Scientist: The target is a DUF1488 family protein from Lichenibacterium, possibly just one domain, and the binder is a nanobody, numbered sequentially along its chain.

Target: MRLTATDLPAVIDPFGLHFTMESRQGPVRCHVFREAVDELEESHARNAAEMLRRFTVHRKRLERVADRMYGAGHTTPWINVEDLLLGVSPDAWDYD

Starting design: QVQLQESGGGLVQTGGSLRLSCKASGRTSSIEDMAWSRQAPGKQREFVASITIGGGGTYYSGSVKGRFTVSRDNAKETVYLQMNDLKPEDSAVYYCAAAARLPGTPGREYDIYWGRGTQVTVSS

The two are predicted to dock like this:
Amino acid sequence: MRLTATDLPAVIDPFGLHFTMESRQGPVRCHVFREAVDELEESHARNAAEMLRRFTVHRKRLERVADRMYGAGHTTPWINVEDLLLGVSPDAWDYD
Amino acid sequence: QVQLQESGGGLVQTGGSLRLSCKASGRTSSIEDMAWSRQAPGKQREFVASITIGGGGTYYSGSVKGRFTVSRDNAKETVYLQMNDLKPEDSAVYYCAAAARLPGTPGREYDIYWGRGTQVTVSS
Repeated sequence: MRLTATDLPAVIDPFGLHFTMESRQGPVRCHVFREAVDELEESHARNAAEMLRRFTVHRKRLERVADRMYGAGHTTPWINVEDLLLGVSPDAWDYD
Repeated sequence: QVQLQESGGGLVQTGGSLRLSCKASGRTSSIEDMAWSRQAPGKQREFVASITIGGGGTYYSGSVKGRFTVSRDNAKETVYLQMNDLKPEDSAVYYCAAAARLPGTPGREYDIYWGRGTQVTVSS
């Protein structure tokens, strides 16, 4: 695993939220799009407090997705719905 | 290489309306999301509303939901913020932001671009 968890809280941004993980070369910012926050509980997150509550509940899942993406070459993971569900786009499957 | 230009700010009385515009130029085909944020003096910049390009999804902060509407003119690469029933607490500099996909990176990554902002002042 190339990323390790931190205790730092997530921060709301215009496109969702971001949180920090640690690598051998220092901190790595990881982003979660609003649509992916909605997917965590299959419903629209109404406000910032609800988004942060979902981060707290699903933090370990988000950290595993960010670590997988980082290992696949994303230097600053931006988690969308596809990444959250399986981390593989349909186009990527065509090349395996 | 995305530039954003806000317009439409001004002075308005409580209960009034304004329509803000954000025109994108440059590498606009790479833009996947656009958003409005605002910053009042002495406060941190806060999220207002966003729109996913092509998907039609919109998001609003609780303080503006039901009063503000974000929309897009696909033909002109412009995003709007219609602000109705304005209150003094809505007074702020309003900023447009865009998340644009970076070409040629080993992973799917984005840059965030910001406009210079437009002032909205709501008087009582």

How does it sit?

Colleague: Every structure and binding effect here comes from a model, with no assay behind it. The binder's Asp33, Ala35, Ala97, Ala99 and Ile112 surround target Phe15, and its Tyr110 lies against target Phe33 and Trp78. Framework Phe47 and Trp114 meet target Pro14, while CDR2 Tyr59 reaches target Arg34 and His44. In CDR3, Arg108 and Glu109 hydrogen-bond to the target's His74–Trp78 loop.

Scientist: If the binder replacements Asp33Arg, Arg108His and Ile112Phe were made, would binding suffer?

Colleague: Yes, predicted binding suffers badly. Arg33 gains a salt bridge to target Glu35, and Phe112 keeps target Phe15 and Trp78. However, the shorter His108 loses arginine's hydrogen bonds and its salt bridge to target Asp83. No single replacement can take the blame.

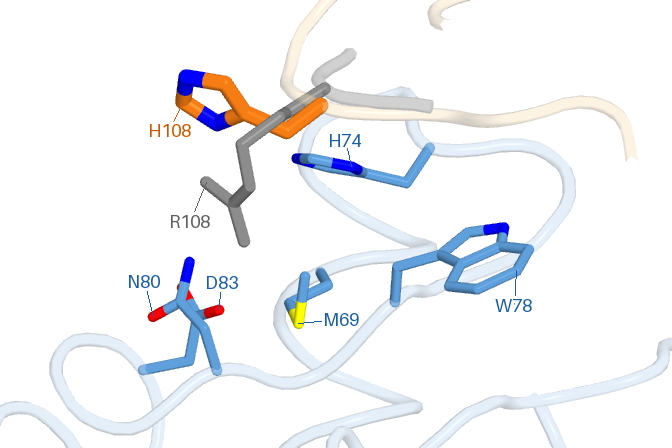
Arg108His near target His74, Trp78 and Asp83, with the old side chain gray, the new one orange and target residues blue. Each close-up shows one of several predicted models, with close polar atoms joined by dashes; the description keeps to bonds found in a majority of the models.

Scientist: Ala99Leu in CDR3: keep or toss, binding-wise?

Colleague: Keep; predicted binding improves. Alanine touches only target Phe15, whereas leucine also reaches Phe33 and Trp78. Filling that aromatic patch apparently outweighs small contact losses elsewhere. This mutant becomes the parent.

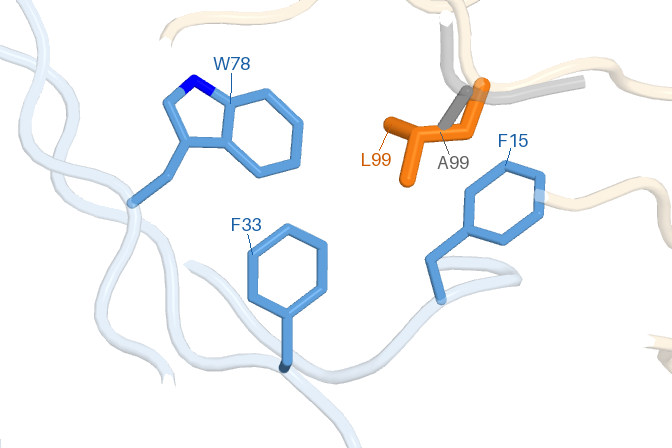
Ala99Leu with target Phe15, Phe33 and Trp78.

Scientist: If we introduced Ser50Thr, Gly107Gln and Arg108Leu, should we expect improvement?

Colleague: No, expect no meaningful change. The binder sits differently: Thr50 finds target Trp78, Gln107 reaches Leu8 and Pro9, and Leu108 trades the Asp83 salt bridge for target Pro27 through Arg29. The parent stays.

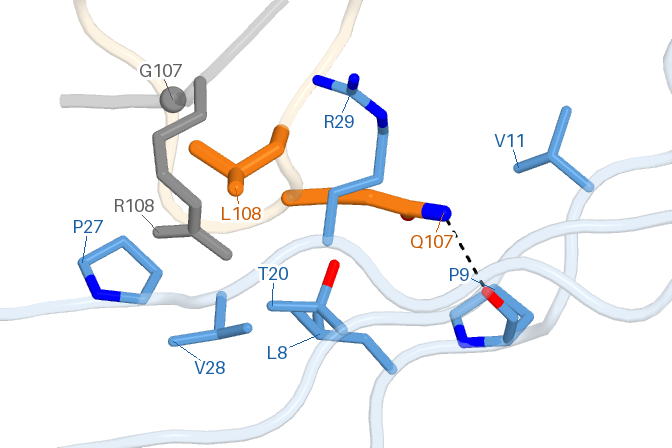
Overlay of Arg108Leu and Gly107Gln near target Leu8, Pro9 and Pro27.

Scientist: What happens when the binder carries Ala35Val, Ala98Met and Ile112Lys?

Colleague: Binding probably deteriorates sharply, and the model cannot place the binder reliably. All three positions border target Phe15 in the parent, so extra bulk or a buried charge could be responsible.

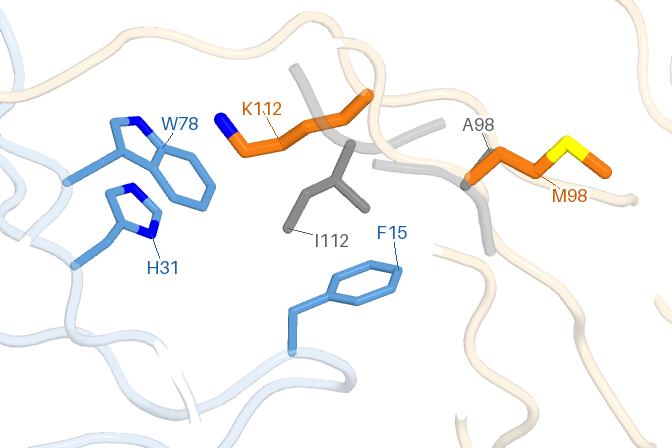
Ile112Lys and Ala98Met overlaid near target Phe15, His31 and Trp78.

Scientist: Would Tyr59Gly, Arg108His and Ile112Gly make the binder better?

Colleague: Probably not; it looks far worse. The binder shifts, and the glycines give up Tyr59's contacts with target Arg34, Glu35 and His44 and Ile112's with Phe15 and Trp78. His108 only grazes target Val11.

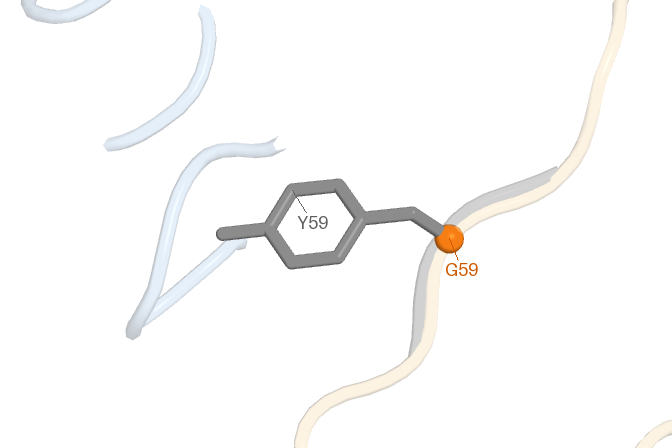
Overlay of Tyr59Gly, with no target residue near enough to draw.

Scientist: Do Asp33Thr, Tyr59Ile and Tyr110Thr give better affinity than the parent has?

Colleague: No, much poorer predicted affinity, with no dependable placement. Both tyrosines lie against the target in the parent, and smaller branched side chains may not cover the same surface.

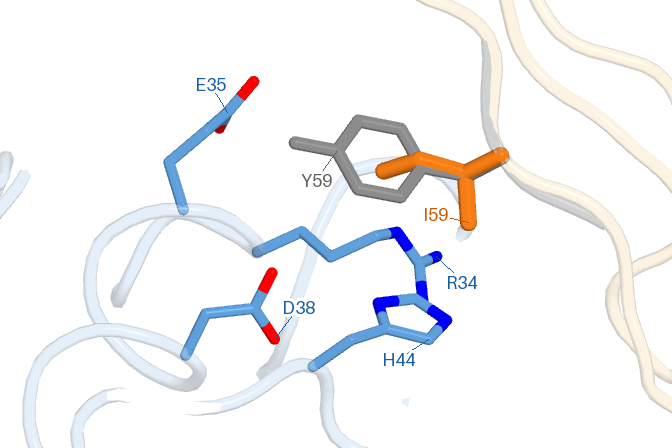
Tyr59Ile overlaid near target Arg34, Glu35 and His44.

Scientist: If Met34Leu, Leu99Ile and Arg108Lys were made, would binding suffer?

Colleague: Yes, heavily, the model predicts. In a changed orientation, Leu34 loses methionine's faint contact with target Phe15, Ile99 swaps target Phe33 for Arg29, and Lys108 leaves Asp83 for Thr20 and Pro27. Even conservative replacements can together unsettle a fit.

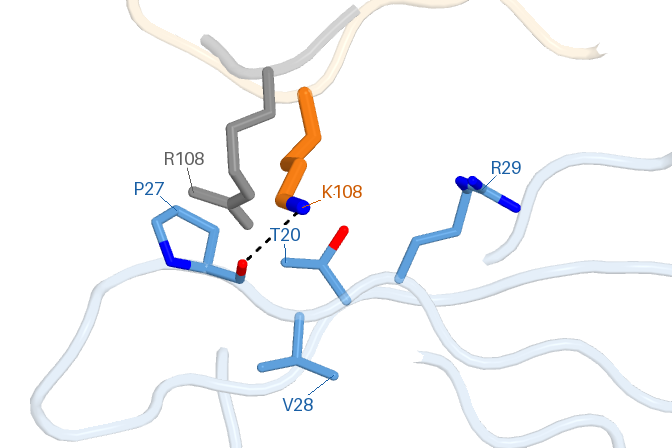
Overlay of Arg108Lys near target Thr20 and Pro27.

Scientist: Glu109Gln: keep or toss?

Colleague: Either; predicted binding is about the same. Glutamine still hydrogen-bonds to target Thr75 and Thr76, suggesting that polarity matters more here than charge. The parent keeps glutamate.

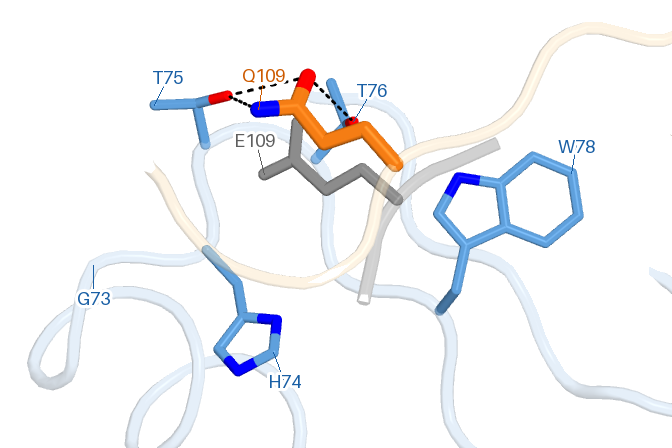
Glu109Gln with target Thr75 and Thr76.

Scientist: If we introduced Tyr59Gln, Ala97Leu and Pro106Ile, should we expect improvement?

Colleague: No, expect a steep decline, and no trustworthy binding position emerges. In the parent, Ala97 fits against target Pro14 and Phe15, where leucine might crowd. Losing Tyr59's ring or Pro106's rigidity near target His74 could also contribute.

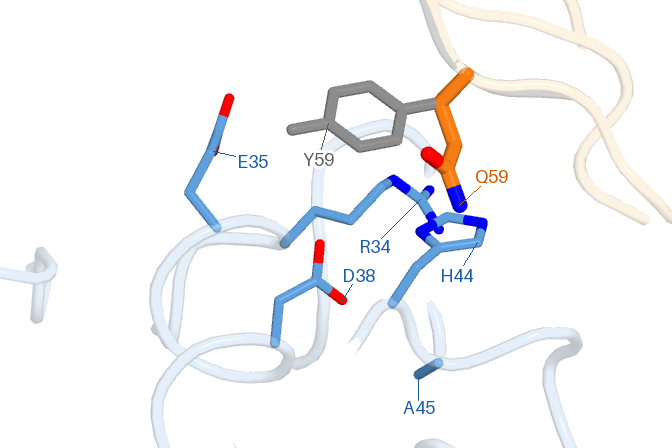
Tyr59Gln overlaid near target Arg34, Glu35 and His44.

Scientist: What happens with Gly107Leu alone?

Colleague: Binding probably deteriorates. Glycine brushes target His74, but leucine ends up against Leu8 with the binder repositioned. The contacts don't show why that is less favorable.

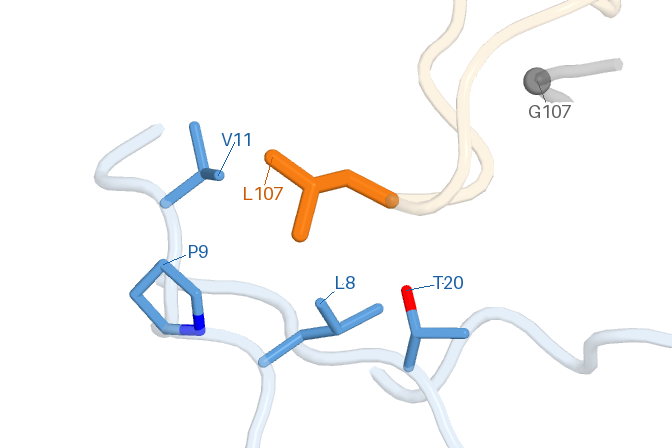
Overlay of Gly107Leu near target Leu8 and Pro9.

Scientist: Would Asp33Phe in CDR1 make the binder better?

Colleague: Probably not; it looks worse. The ring touches target Phe15, as aspartate does, and gains no partner, while binder Ala97 loses target Pro14. Hydrophobic bulk alone seems insufficient here.

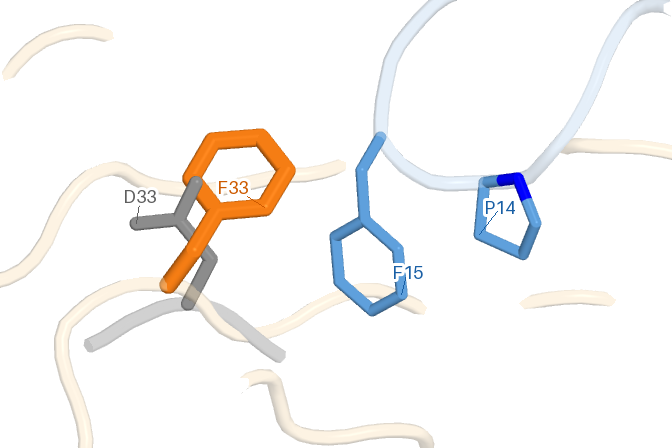
Asp33Phe with target Pro14 and Phe15.

Scientist: Do Asp33Arg, Leu102Arg and Gly107Leu give better affinity than the parent has?

Colleague: Yes, better predicted affinity, making this mutant the parent. Arg33 keeps target Phe15, adds Phe33 and forms a salt bridge with Glu35, a charge aspartate would repel. Arg102 hydrogen-bonds to target Thr75 and Thr76, where leucine had no lasting contact, and Leu107 rests against Gly73 and His74. The credit belongs to the set: Gly107Leu fares worse alone, and Asp33Arg also appears in a much poorer mutant.

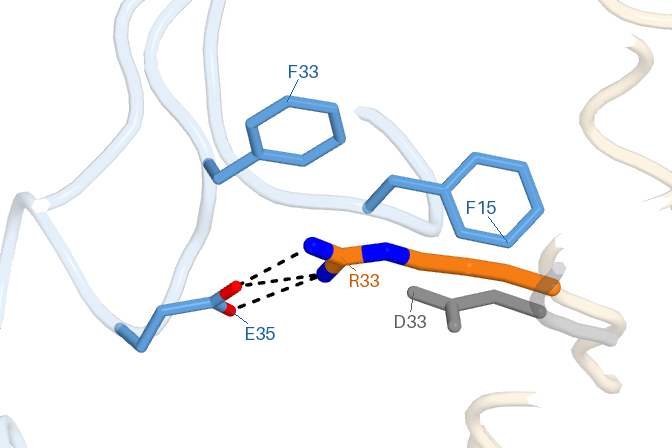
Asp33Arg with target Phe15, Phe33 and Glu35.

Scientist: If Arg33Asp, Arg102Lys and Glu109Phe were made, would binding suffer?

Colleague: Yes, severely, by prediction. The binder reorients, with Asp33 pairing with target Arg29 in place of Glu35. Neither Lys102 nor Phe109 holds the target, so both positions' hydrogen bonds to Thr75 and Thr76 vanish.

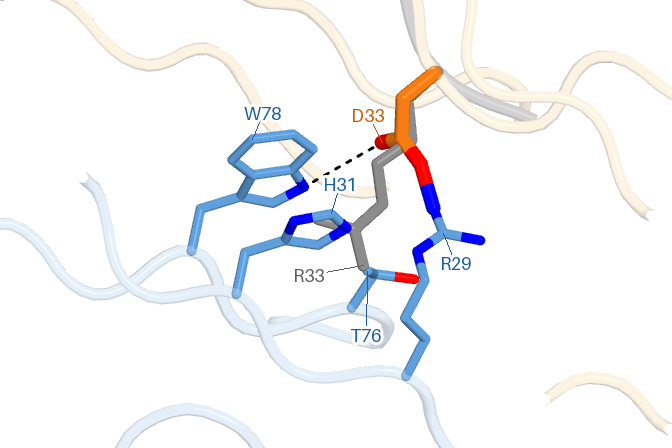
Overlay of Arg33Asp near target Arg29 and Trp78.

Scientist: Arg33Leu, Leu107Pro and Tyr110Arg: keep or toss?

Colleague: Toss; predicted binding worsens greatly, and the placement is uncertain. Leucine cannot pair with target Glu35, proline constrains CDR3, and arginine puts a charge where tyrosine meets target Phe33 and Trp78. Any could matter.

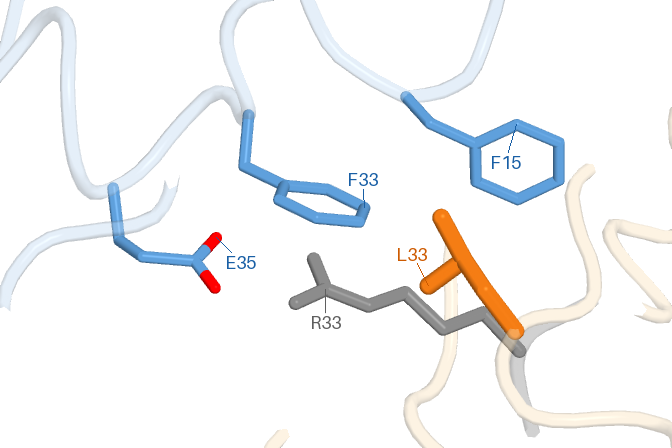
Arg33Leu overlaid near target Phe15, Phe33 and Glu35.

Scientist: If we introduced Ala35Asp, should we expect improvement?

Colleague: No, expect a large decline. Aspartate still touches target Phe15, but burying a charge against that ring is probably costly. Nearby contacts rearrange too, with binder Arg33 losing Phe15 and Ala97 losing target Pro14.

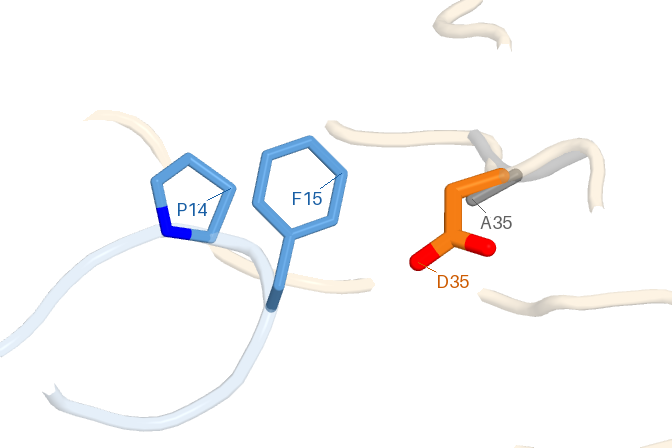
Overlay of Ala35Asp with target Pro14 and Phe15.

Scientist: What happens with Arg108Lys by itself?

Colleague: Binding probably stays level, and the parent keeps arginine. Lysine only skims target His74 and Trp78, dropping the Asp83 salt bridge, the Asn80 contact and the hydrogen bond to Trp78's backbone. Those interactions seem dispensable in this parent.

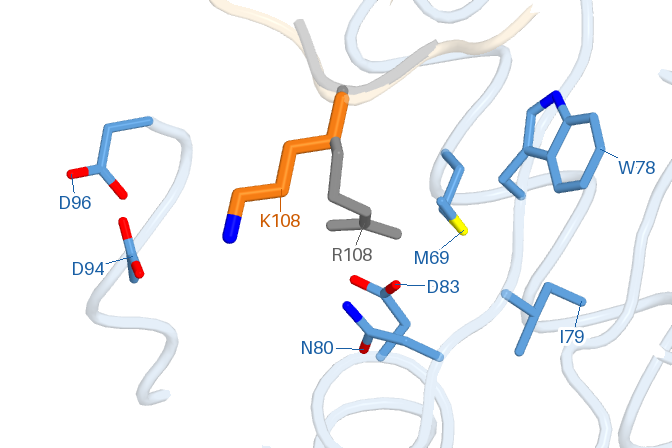
Arg108Lys with target Trp78, Asn80 and Asp83.

Scientist: Would Arg33Asp, Ser50Ala and Tyr59Trp make the binder better?

Colleague: Probably not; it looks much worse. The binder settles differently, with Asp33 again pairing with target Arg29. Trp59 leaves target Arg34 and His44 for Trp78, and Ala50 loses serine's light touch on Pro14.

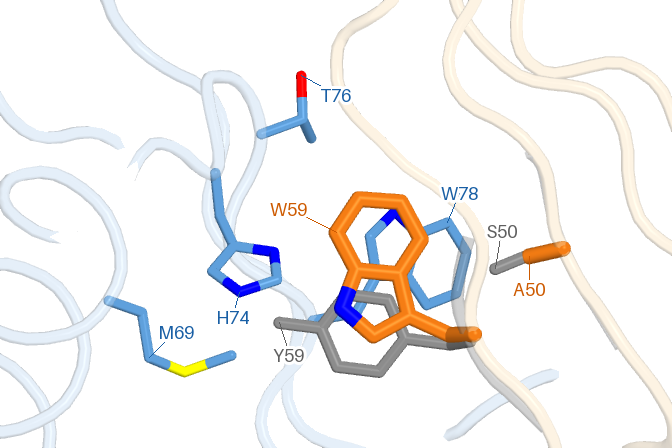
Overlay of Tyr59Trp and Ser50Ala near target His74 and Trp78.

Scientist: Do Arg33Pro, Ala98Ser and Leu99Ile give better affinity than the parent has?

Colleague: No, far poorer predicted affinity. Ile99 retains leucine's aromatic partners, and Ser98, like alanine, only brushes target Phe15. Pro33 loses target Phe33 and the Glu35 salt bridge, and binder Ile112 slips off Phe15. Those losses are plausible causes, though no replacement is isolated.

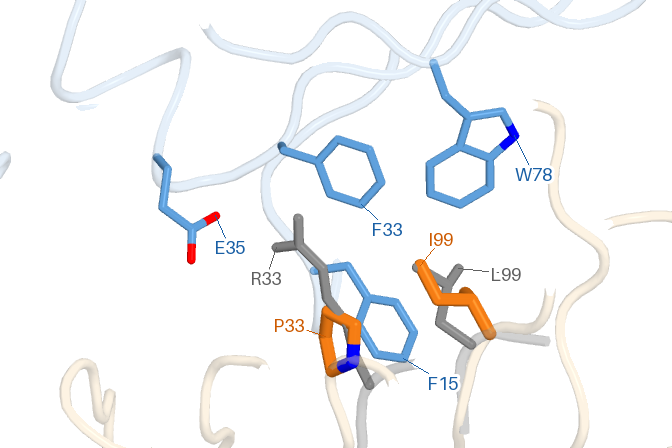
Leu99Ile and Arg33Pro with target Phe15, Phe33, Glu35 and Trp78.

Scientist: Which design comes out best?

Colleague: The one carrying Asp33Arg, Ala99Leu, Leu102Arg and Gly107Leu. It is predicted to bind far better than the start, with a confidently modelled interface.

Final design: QVQLQESGGGLVQTGGSLRLSCKASGRTSSIERMAWSRQAPGKQREFVASITIGGGGTYYSGSVKGRFTVSRDNAKETVYLQMNDLKPEDSAVYYCAALARRPGTPLREYDIYWGRGTQVTVSS

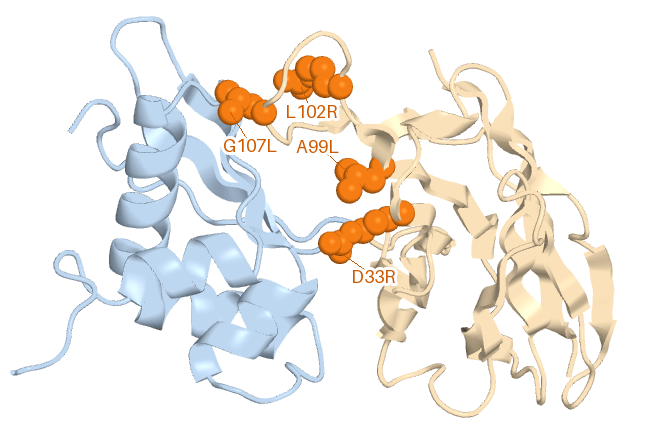
The final complex, target pale blue and binder pale orange, with side chains that differ from the start as orange spheres.

Scientist: So what does this target want from a binder?

Colleague: The predictions favor hydrophobic cover over target Phe15, Phe33 and Trp78. Leucine at binder position 99 is the clearest gain, alongside Tyr110, Ile112 and small alanines at 35 and 97. Binder Phe47 and Trp114 cover target Pro14, and Tyr59 meets target Arg34 and His44. Every mutant replacing Tyr59, Tyr110 or Ile112 fares far worse, though always with other changes.

Around that core, they favor a combination: binder Arg33 facing target Glu35, Arg102 bonding to Thr75 and Thr76, and Leu107 against Gly73 and His74. Binder position 109 accepts glutamate or glutamine, and 108 arginine or lysine. They argue against an acid at binder position 35, phenylalanine at 33, and leucine at 107 without its accompanying replacements.